# Mutating a minibinder against a bacterial DUF86 domain-containing protein

Target, a bacterial DUF86 domain-containing protein: MRKEDIQTKIDAIFDNHEKLKFFSSKTYEEFTADFRNIDSALHRLQTSIQALLDIGSYIIASLGLRTPNTNAEIIDILNEAGYIPKDQVEKYKKMSQFRNRIVHLYNHIDTEMLYDILMNELDDIKEFYASLLNIIKQHE

Starting binder: NRIEIVRKFIRIFKKEMNALLDYHDEHFDDFDEDDDEYSEEEKEAFRLFVAVFAIVSAPHKGLRALLRALEEEEAAQ

Predicted complex (target, then binder):
């Protein structure tokens, strides 16, 4: 299992984090003044969370664990194998659910809810990323 | 007073939208309209849900626009 195999996913998460952090420095009024900010934030949240889930799938396949049927099951499998603590499972499953909400309900995402995520939940993405990279490092 | 009344209505519709989001997460979380394993009945149920969500979300969006207009009016005075 090697970091190089997922380098494209890592690069995307890093670039997205920098852009999302930039949006979090704006006031709500500044953020919502330009629809392109909203579109960019939605896209970068979606692609960051998908990249995290893709890295999770890579780890599962590399370790020969059971095959997930859903994105949420990726998190369950990593918890069952002892890599994700039980008290983090719900938070990471909610990330997966939010990514699916963006995909299904894109034109109807509440901008106040989006801004709340930008202000309060970017550290959760960073935490999940760190957890996944730590698993890869353990098995290099 | 007007601003607080509008905020109260925003909270009411946000609660209903959150209930619909919970329904989405329970019933459509892993749904993929392009997946051949889903029946046409399941695809139509998903399309109906999206339409219902759009209908229910419109008052909340309108109330937020009203709130911004009232706040701008007060700031200009």
């Amino acid at each position: 299992m090697r970091k190089e195999d997922i380098q494209t996913k890592i690069d995307a998460i890093f670039d997205n984090h920098e852009k999302l952090k930039f949006f979090s420095s704006k006031t709500y009024e500044e953020f919502t003044a330009d629809f392109r900010n909203i579109d960019s934030a939605l896209h970068r949240l979606q692609t960051s969370i998908q990249a995290l889930l893709d890295i999770g799938s890579y780890i599962i396949a590399s370790l020969g664990l059971r095959t997930p049927n859903t994105n949420a099951e990726i998190i369950d499998i990593l918890n069952e194998a002892g890599y994700i603590p039980k008290d983090q499972v719900e938070k990471y499953k909610k990330m997966s659910q939010f990514r699916n909400r963006i995909v299904h309900l894109y034109n109807h995402i509440d901008t106040e809810m989006l801004y709340d995520i930008l202000m309060n939940e970017l550290d959760d993405i960073k935490e999940f990323y760190a957890s996944l990279l730590n698993i890869i490092k353990q098995h290099e | 007073n007007r601003i607080e009344i509008v905020r109260k209505f925003i909270r009411i519709f946000k609660k209903e939208m959150n209930a619909l989001l919970d329904y989405h997460d329970e019933h459509f979380d892993d749904f993929d309209e392009d997946d051949d394993e889903y029946s046409e009945e399941e695809k139509e149920a998903f399309r109906l849900f999206v339409a219902v969500f759009a209908i229910v979300s419109a008052p909340h969006k309108g109330l937020r626009a009203l709130l911004r207009a009232l706040e701008e009016e007060e700031a200009a005075q």

None of these binders has been made or tested; all structures and binding effects are computed predictions.

## Trial 1: Leu21→Glu + Phe31→Leu + His60→Lys

Q: What do two new charges and a smaller loop residue do to the starting binder?

A: They are predicted to diminish binding, so the starting design remains the incumbent, the best so far. In helix 1, Glu21 keeps leucine's packing against target Arg101 and adds a salt bridge. In helix 2, Lys60 pairs with target Asp110, which histidine only grazes. Leu31 preserves a backbone hydrogen bond to target His104. These contacts do not explain the loss, though stripping water from charges may cost more than pairing them returns.

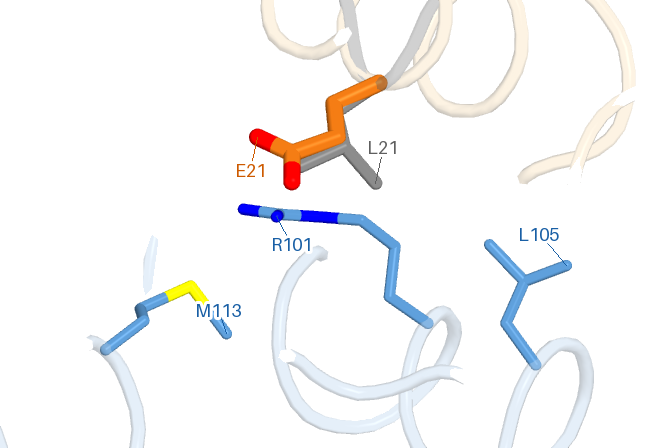
Leu21→Glu beside target Arg101, Leu105 and Met113, with the old side chain gray, the new one orange and target residues blue. Throughout, dashed lines are the polar contacts of just the one model drawn; the text follows the consensus of the predictions, so the two can differ.

## Trial 2: Phe13→Tyr + Ser57→Ala + Arg64→Lys

Q: How do three conservative mutations in the helices fare?

A: They outperform the incumbent in silico and are carried forward. Lys64 retains arginine's salt bridge to target Glu112 and adds one to Asp110. Position 13 still lacks a lasting contact, and position 57 still just brushes target His108. Engaging both acids plausibly explains the gain, but that mutation is not isolated.

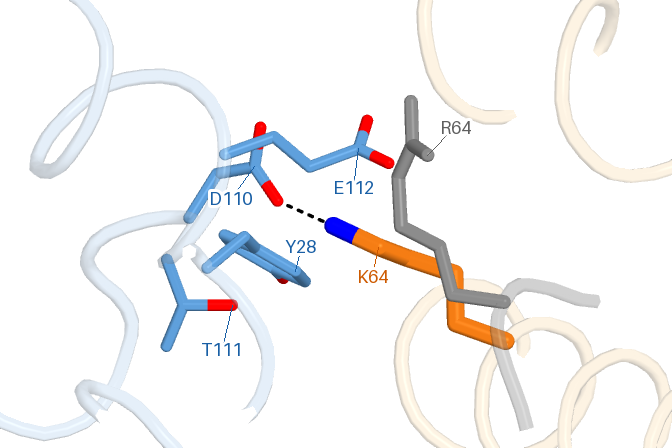
Arg64→Lys with target Tyr28, Asp110, Thr111 and Glu112.

## Trial 3: Phe53→Arg + His60→Tyr

Q: What if helix 2 takes an arginine and a tyrosine?

A: The variant is predicted to bind far more weakly and is dropped. It cannot be placed reliably on the target, so its contacts are unknown. The incumbent's Phe53 lies against target Leu105 and His108, a patch that probably suits a nonpolar ring better than a charge.

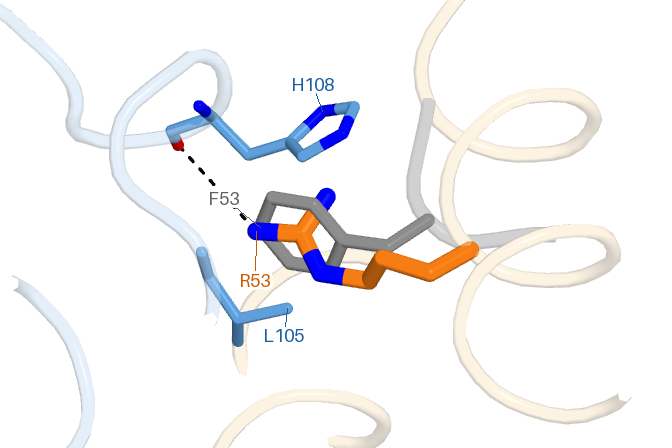
Phe53→Arg with target Leu105 and His108.

## Trial 4: Met17→Glu + Phe53→Tyr

Q: Suppose ring 53 gains a hydroxyl while helix 1 gains an acid?

A: This is expected to hurt, and the incumbent stays. Tyr53 still rests on target Leu105 and His108, while Glu17 loses methionine's faint touch on that histidine. Either new polar group might be poorly accommodated; the contacts do not say which.

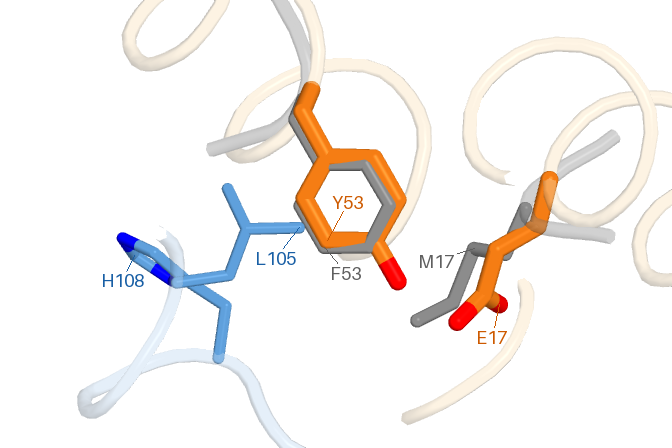
Phe53→Tyr and Met17→Glu with target Leu105 and His108.

## Trial 5: Asp25→Gln + Phe53→Ile + Ala54→Gln

Q: What comes of putting two glutamines and an isoleucine in the helices?

A: The result is far inferior by the score and is discarded, with no dependable model of the complex. In the incumbent, Asp25 packs against target Gln97 and pairs with Arg101, while the binder's Ala54 sits against target His108. The lost salt bridge, the lost ring at 53 or crowding at 54 could each contribute.

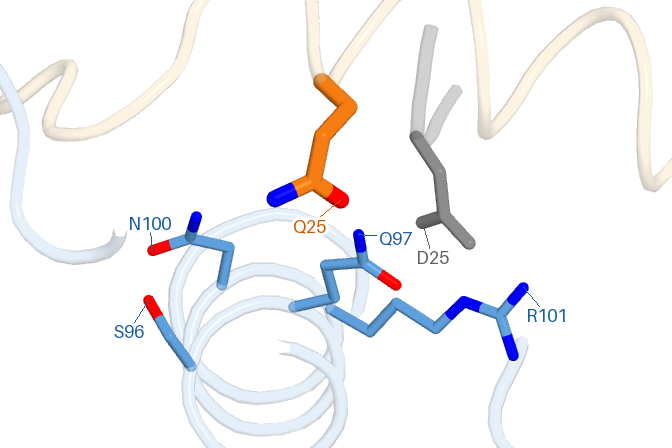
Asp25→Gln with target Ser96, Gln97, Asn100 and Arg101.

## Trial 6: Asp30→Glu + His60→Phe

Q: What about a longer acid in the loop and a nonpolar ring in helix 2?

A: The pair is predicted to boost binding and joins the incumbent. Asp30 touches only target Thr70; Glu30 also reaches target Asn71 and hydrogen-bonds to its backbone. Phe60 packs against target Asp110, where histidine hardly makes contact. Extra reach and closer packing may both matter.

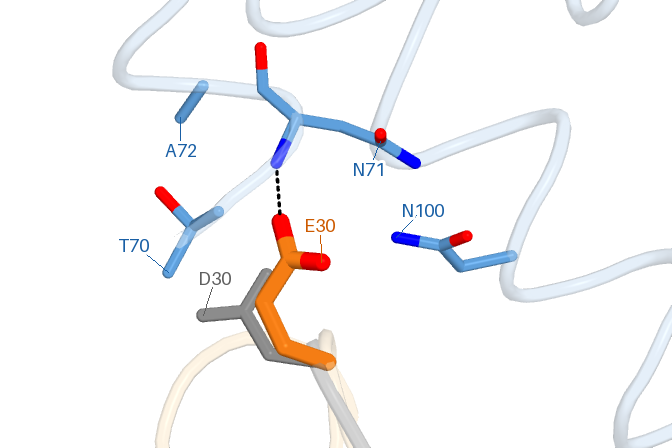
Asp30→Glu with target Thr70, Asn71, Ala72 and Asn100.

## Trial 7: Asp29→Gln + Ala57→Gly

Q: How does the binder respond to an amide in the loop and a glycine in helix 2?

A: It underperforms in silico, so neither mutation is kept. Gln29 holds the backbone hydrogen bond to target Asn100 but loses aspartate's other bond to it, along with packing against target Gln97. Gly57 gives up the contact alanine now makes with target His108 and may loosen the helix. A new backbone bond from binder Phe28 to target His104 apparently cannot compensate.

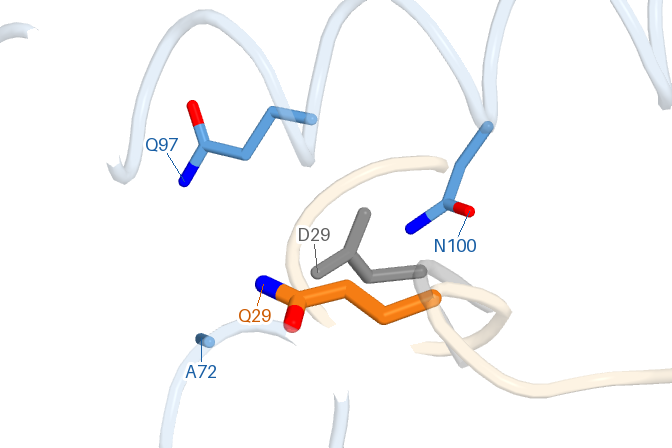
Asp29→Gln with target Ala72, Gln97 and Asn100.

## Trial 8: His24→Tyr + Glu30→Arg

Q: What follows from enlarging a helix 1 ring and reversing a loop charge?

A: Predicted binding is much weaker, and the incumbent stands. No trustworthy placement emerges. The binder's His24 nestles among target Asn100, Arg101, His104 and Leu105, hydrogen-bonding to His104, and tyrosine may be too large there. Arg30 is also unlikely to replace glutamate as a hydrogen-bond acceptor for target Asn71.

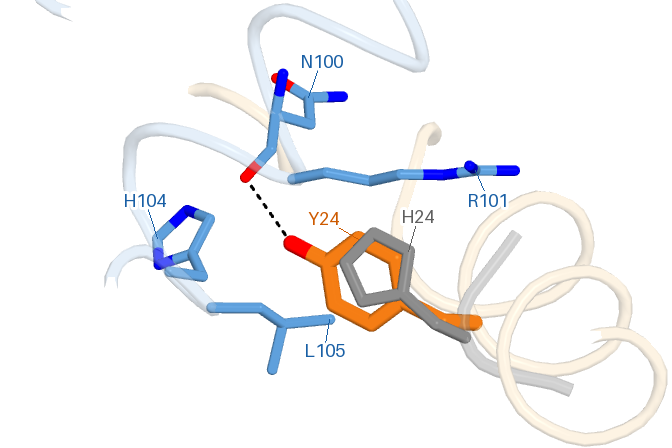
His24→Tyr with target Asn100, Arg101, His104 and Leu105.

## Trial 9: His24→Ser + Glu30→Tyr + Phe60→His

Q: And if position 24 shrinks, 30 turns aromatic and 60 reverts?

A: This set underperforms badly in silico and is set aside. Its position on the target is uncertain. Serine probably leaves histidine's niche underfilled, while the other mutations remove the side chains that engage target Asn71 and Asp110.

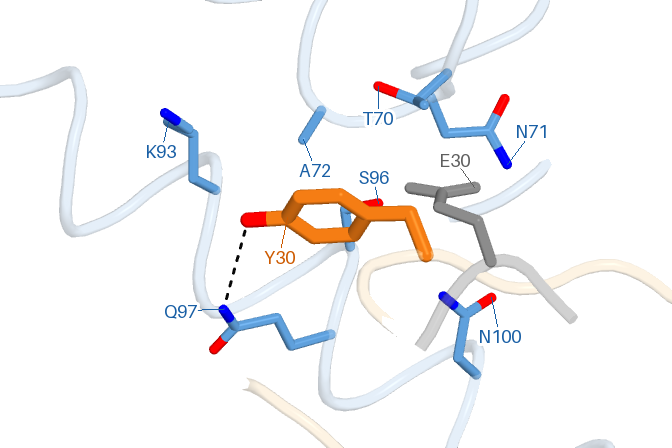
Glu30→Tyr with target residues including Thr70, Asn71 and Ala72.

## Trial 10: His24→Phe + Asp29→Pro + Lys64→Arg

Q: Where do a phenylalanine, a loop proline and a restored arginine lead?

A: They are expected to hurt greatly and are not adopted. Phe24 touches the same target residues as histidine but cannot hydrogen-bond to target His104. Pro29 loses both bonds to target Asn100, although binder Phe28 gains a backbone bond there. Arg64 keeps both of lysine's salt bridges, so the missing hydrogen bonds seem the likelier cause.

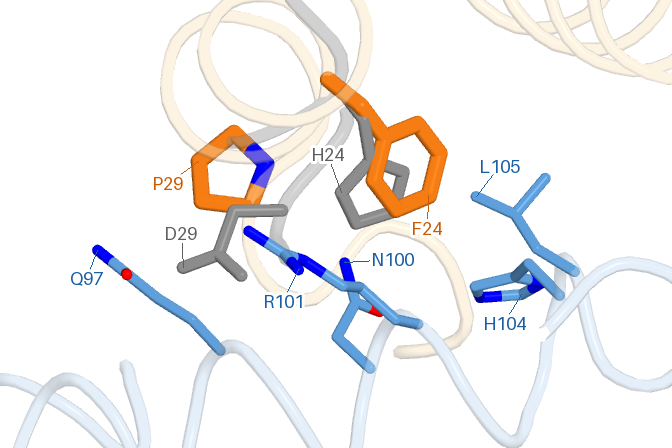
His24→Phe and Asp29→Pro with target Gln97, Asn100, Arg101, His104 and Leu105.

## Trial 11: Val50→Ile + Ala54→Ser

Q: What do an extra methyl and an extra hydroxyl do in helix 2?

A: The design is predicted to bind more weakly, leaving the incumbent in place. Ile50 packs against target Leu105, which valine only skims. Ser54 trades alanine's packing against target His108 for a hydrogen bond. The contacts offer no clear explanation.

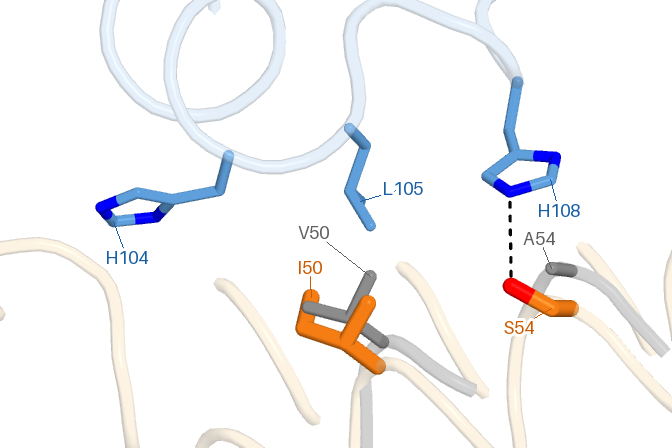
Val50→Ile and Ala54→Ser with target His104, Leu105 and His108.

## Trial 12: Asp25→Trp + Phe28→Asn + Phe53→Leu

Q: What happens when one aromatic side chain arrives and two leave?

A: Binding is predicted to diminish sharply, and all three mutations are dropped. The variant has no reliable bound arrangement. Loop residue Phe28 scarcely meets target His104, so suspicion falls more on losing the salt bridge to target Arg101 or the flat ring at 53.

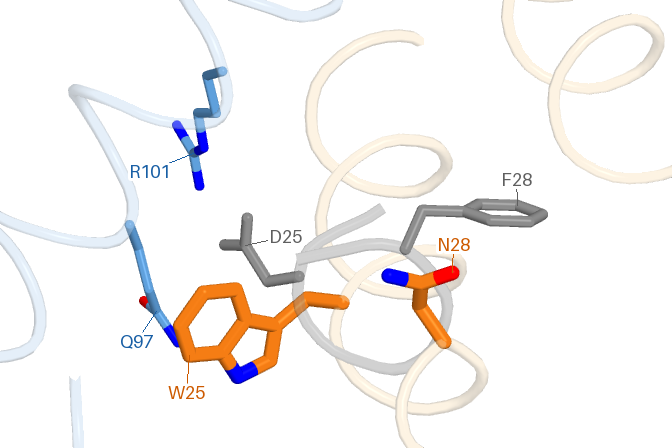
Asp25→Trp and Phe28→Asn, overlaid on the earlier design's pose, with target Gln97 and Arg101.

## Trial 13: Asp29→Leu + Phe46→Thr

Q: How about a greasier loop and a smaller residue in helix 2?

A: By the score this is far inferior, so the incumbent holds. The new contacts cannot be established. Leucine's side chain cannot hydrogen-bond to target Asn100, and threonine probably cannot cover target His104 as Phe46 does.

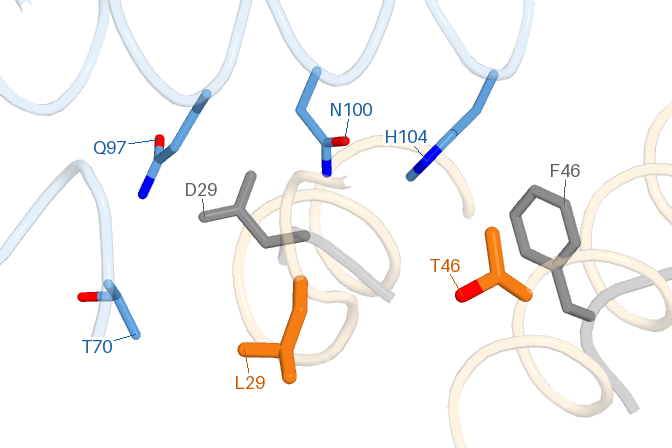
Asp29→Leu and Phe46→Thr with target Thr70, Gln97, Asn100 and His104.

## Trial 14: Met17→Tyr + Lys61→Ala

Q: What if helix 1 gains a tyrosine while helix 2 sheds a charge?

A: The variant is predicted to bind more tightly and becomes the incumbent. Where methionine only grazes target His108, Tyr17 hydrogen-bonds to the backbone of target His108 and Asp110 and packs against the latter. Position 61 has no lasting contact either way. A rigid ring presenting its hydroxyl to the target loop is a plausible cause, though it is not tried alone.

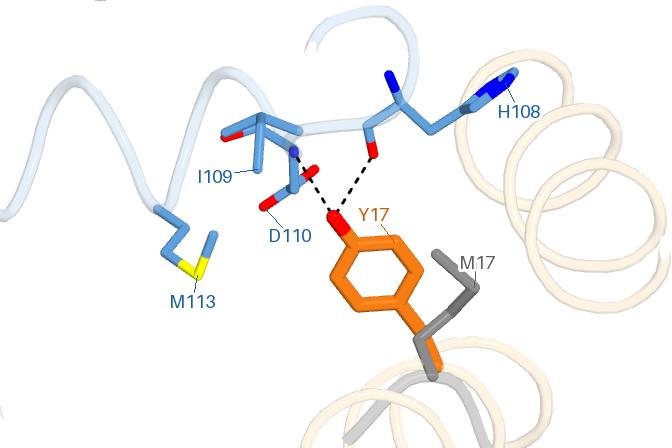
Met17→Tyr with target His108, Ile109, Asp110 and Met113.

## Trial 15: Ile5→Thr + Glu16→Ala

Q: What is the effect of trimming two helix 1 side chains?

A: Predicted binding is essentially unchanged, and the incumbent is retained. This fits two positions that make no steady contact with the target before or after.

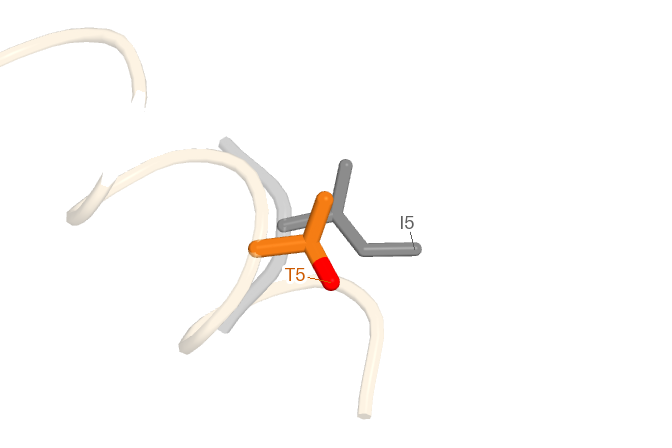
Ile5→Thr, with no target residue near enough to draw.

## Trial 16: Phe31→Met + Ala58→Asp

Q: How do a loop methionine and a helix 2 aspartate compare?

A: They perform about as well as the incumbent in silico and are not carried forward. Met31 keeps the bond to target His104, which uses the binder's backbone. Asp58 hydrogen-bonds to target His108, where alanine has no stable contact, without evident net benefit.

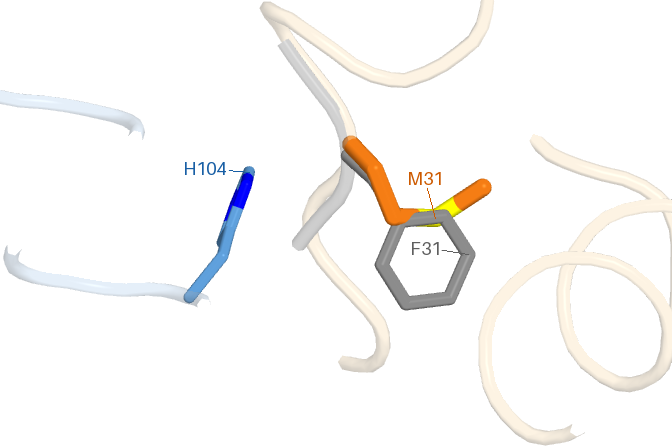
Phe31→Met with target His104.

## The resulting design

The best design is the one from trial 14: NRIEIVRKFIRIYKKEYNALLDYHDEHFDEFDEDDDEYSEEEKEAFRLFVAVFAIVAAPFAGLKALLRALEEEEAAQ

It carries Phe13→Tyr + Met17→Tyr + Asp30→Glu + Ser57→Ala + His60→Phe + Lys61→Ala + Arg64→Lys. It far outperforms the start in silico, with a confidently modelled interface.

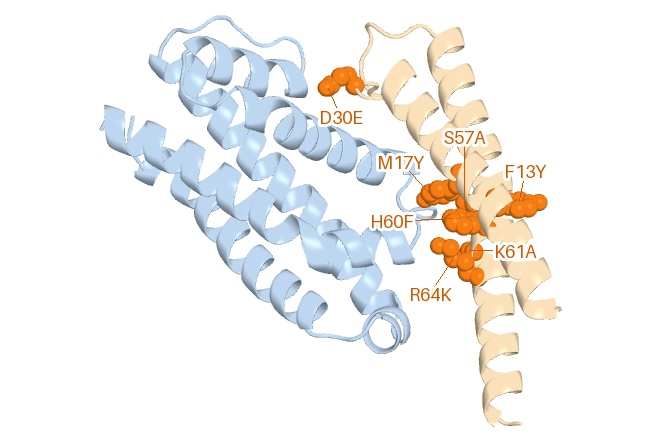
The whole final complex, with the target pale blue, the binder pale orange and side chains that differ from the start as orange spheres.

## What this target wants

The predictions favor keeping the binder's grip on the target helix from Gln97 to Leu105. That means His24 as a compact hydrogen-bonding ring, Asp25 as the acid facing target Arg101, Asp29 bonding to target Asn100, and nonpolar Leu21, Phe46 and Phe53 for packing. Small alanines at 54 and 57 fit against target His108.

Around this core, the favored designs reach the target's loops: Tyr17 and Glu30 bond to their backbone, Phe60 lies against target Asp110, and Lys64 offers a positive charge to target Asp110 and Glu112.

The predictions disfavor replacing binder His24, Asp25, Asp29 or Phe53, although every such mutation comes with others, so individual blame is inferred. They also caution against adding a salt bridge or hydrogen bond for its own sake, since several variants gain one without any improvement in predicted binding.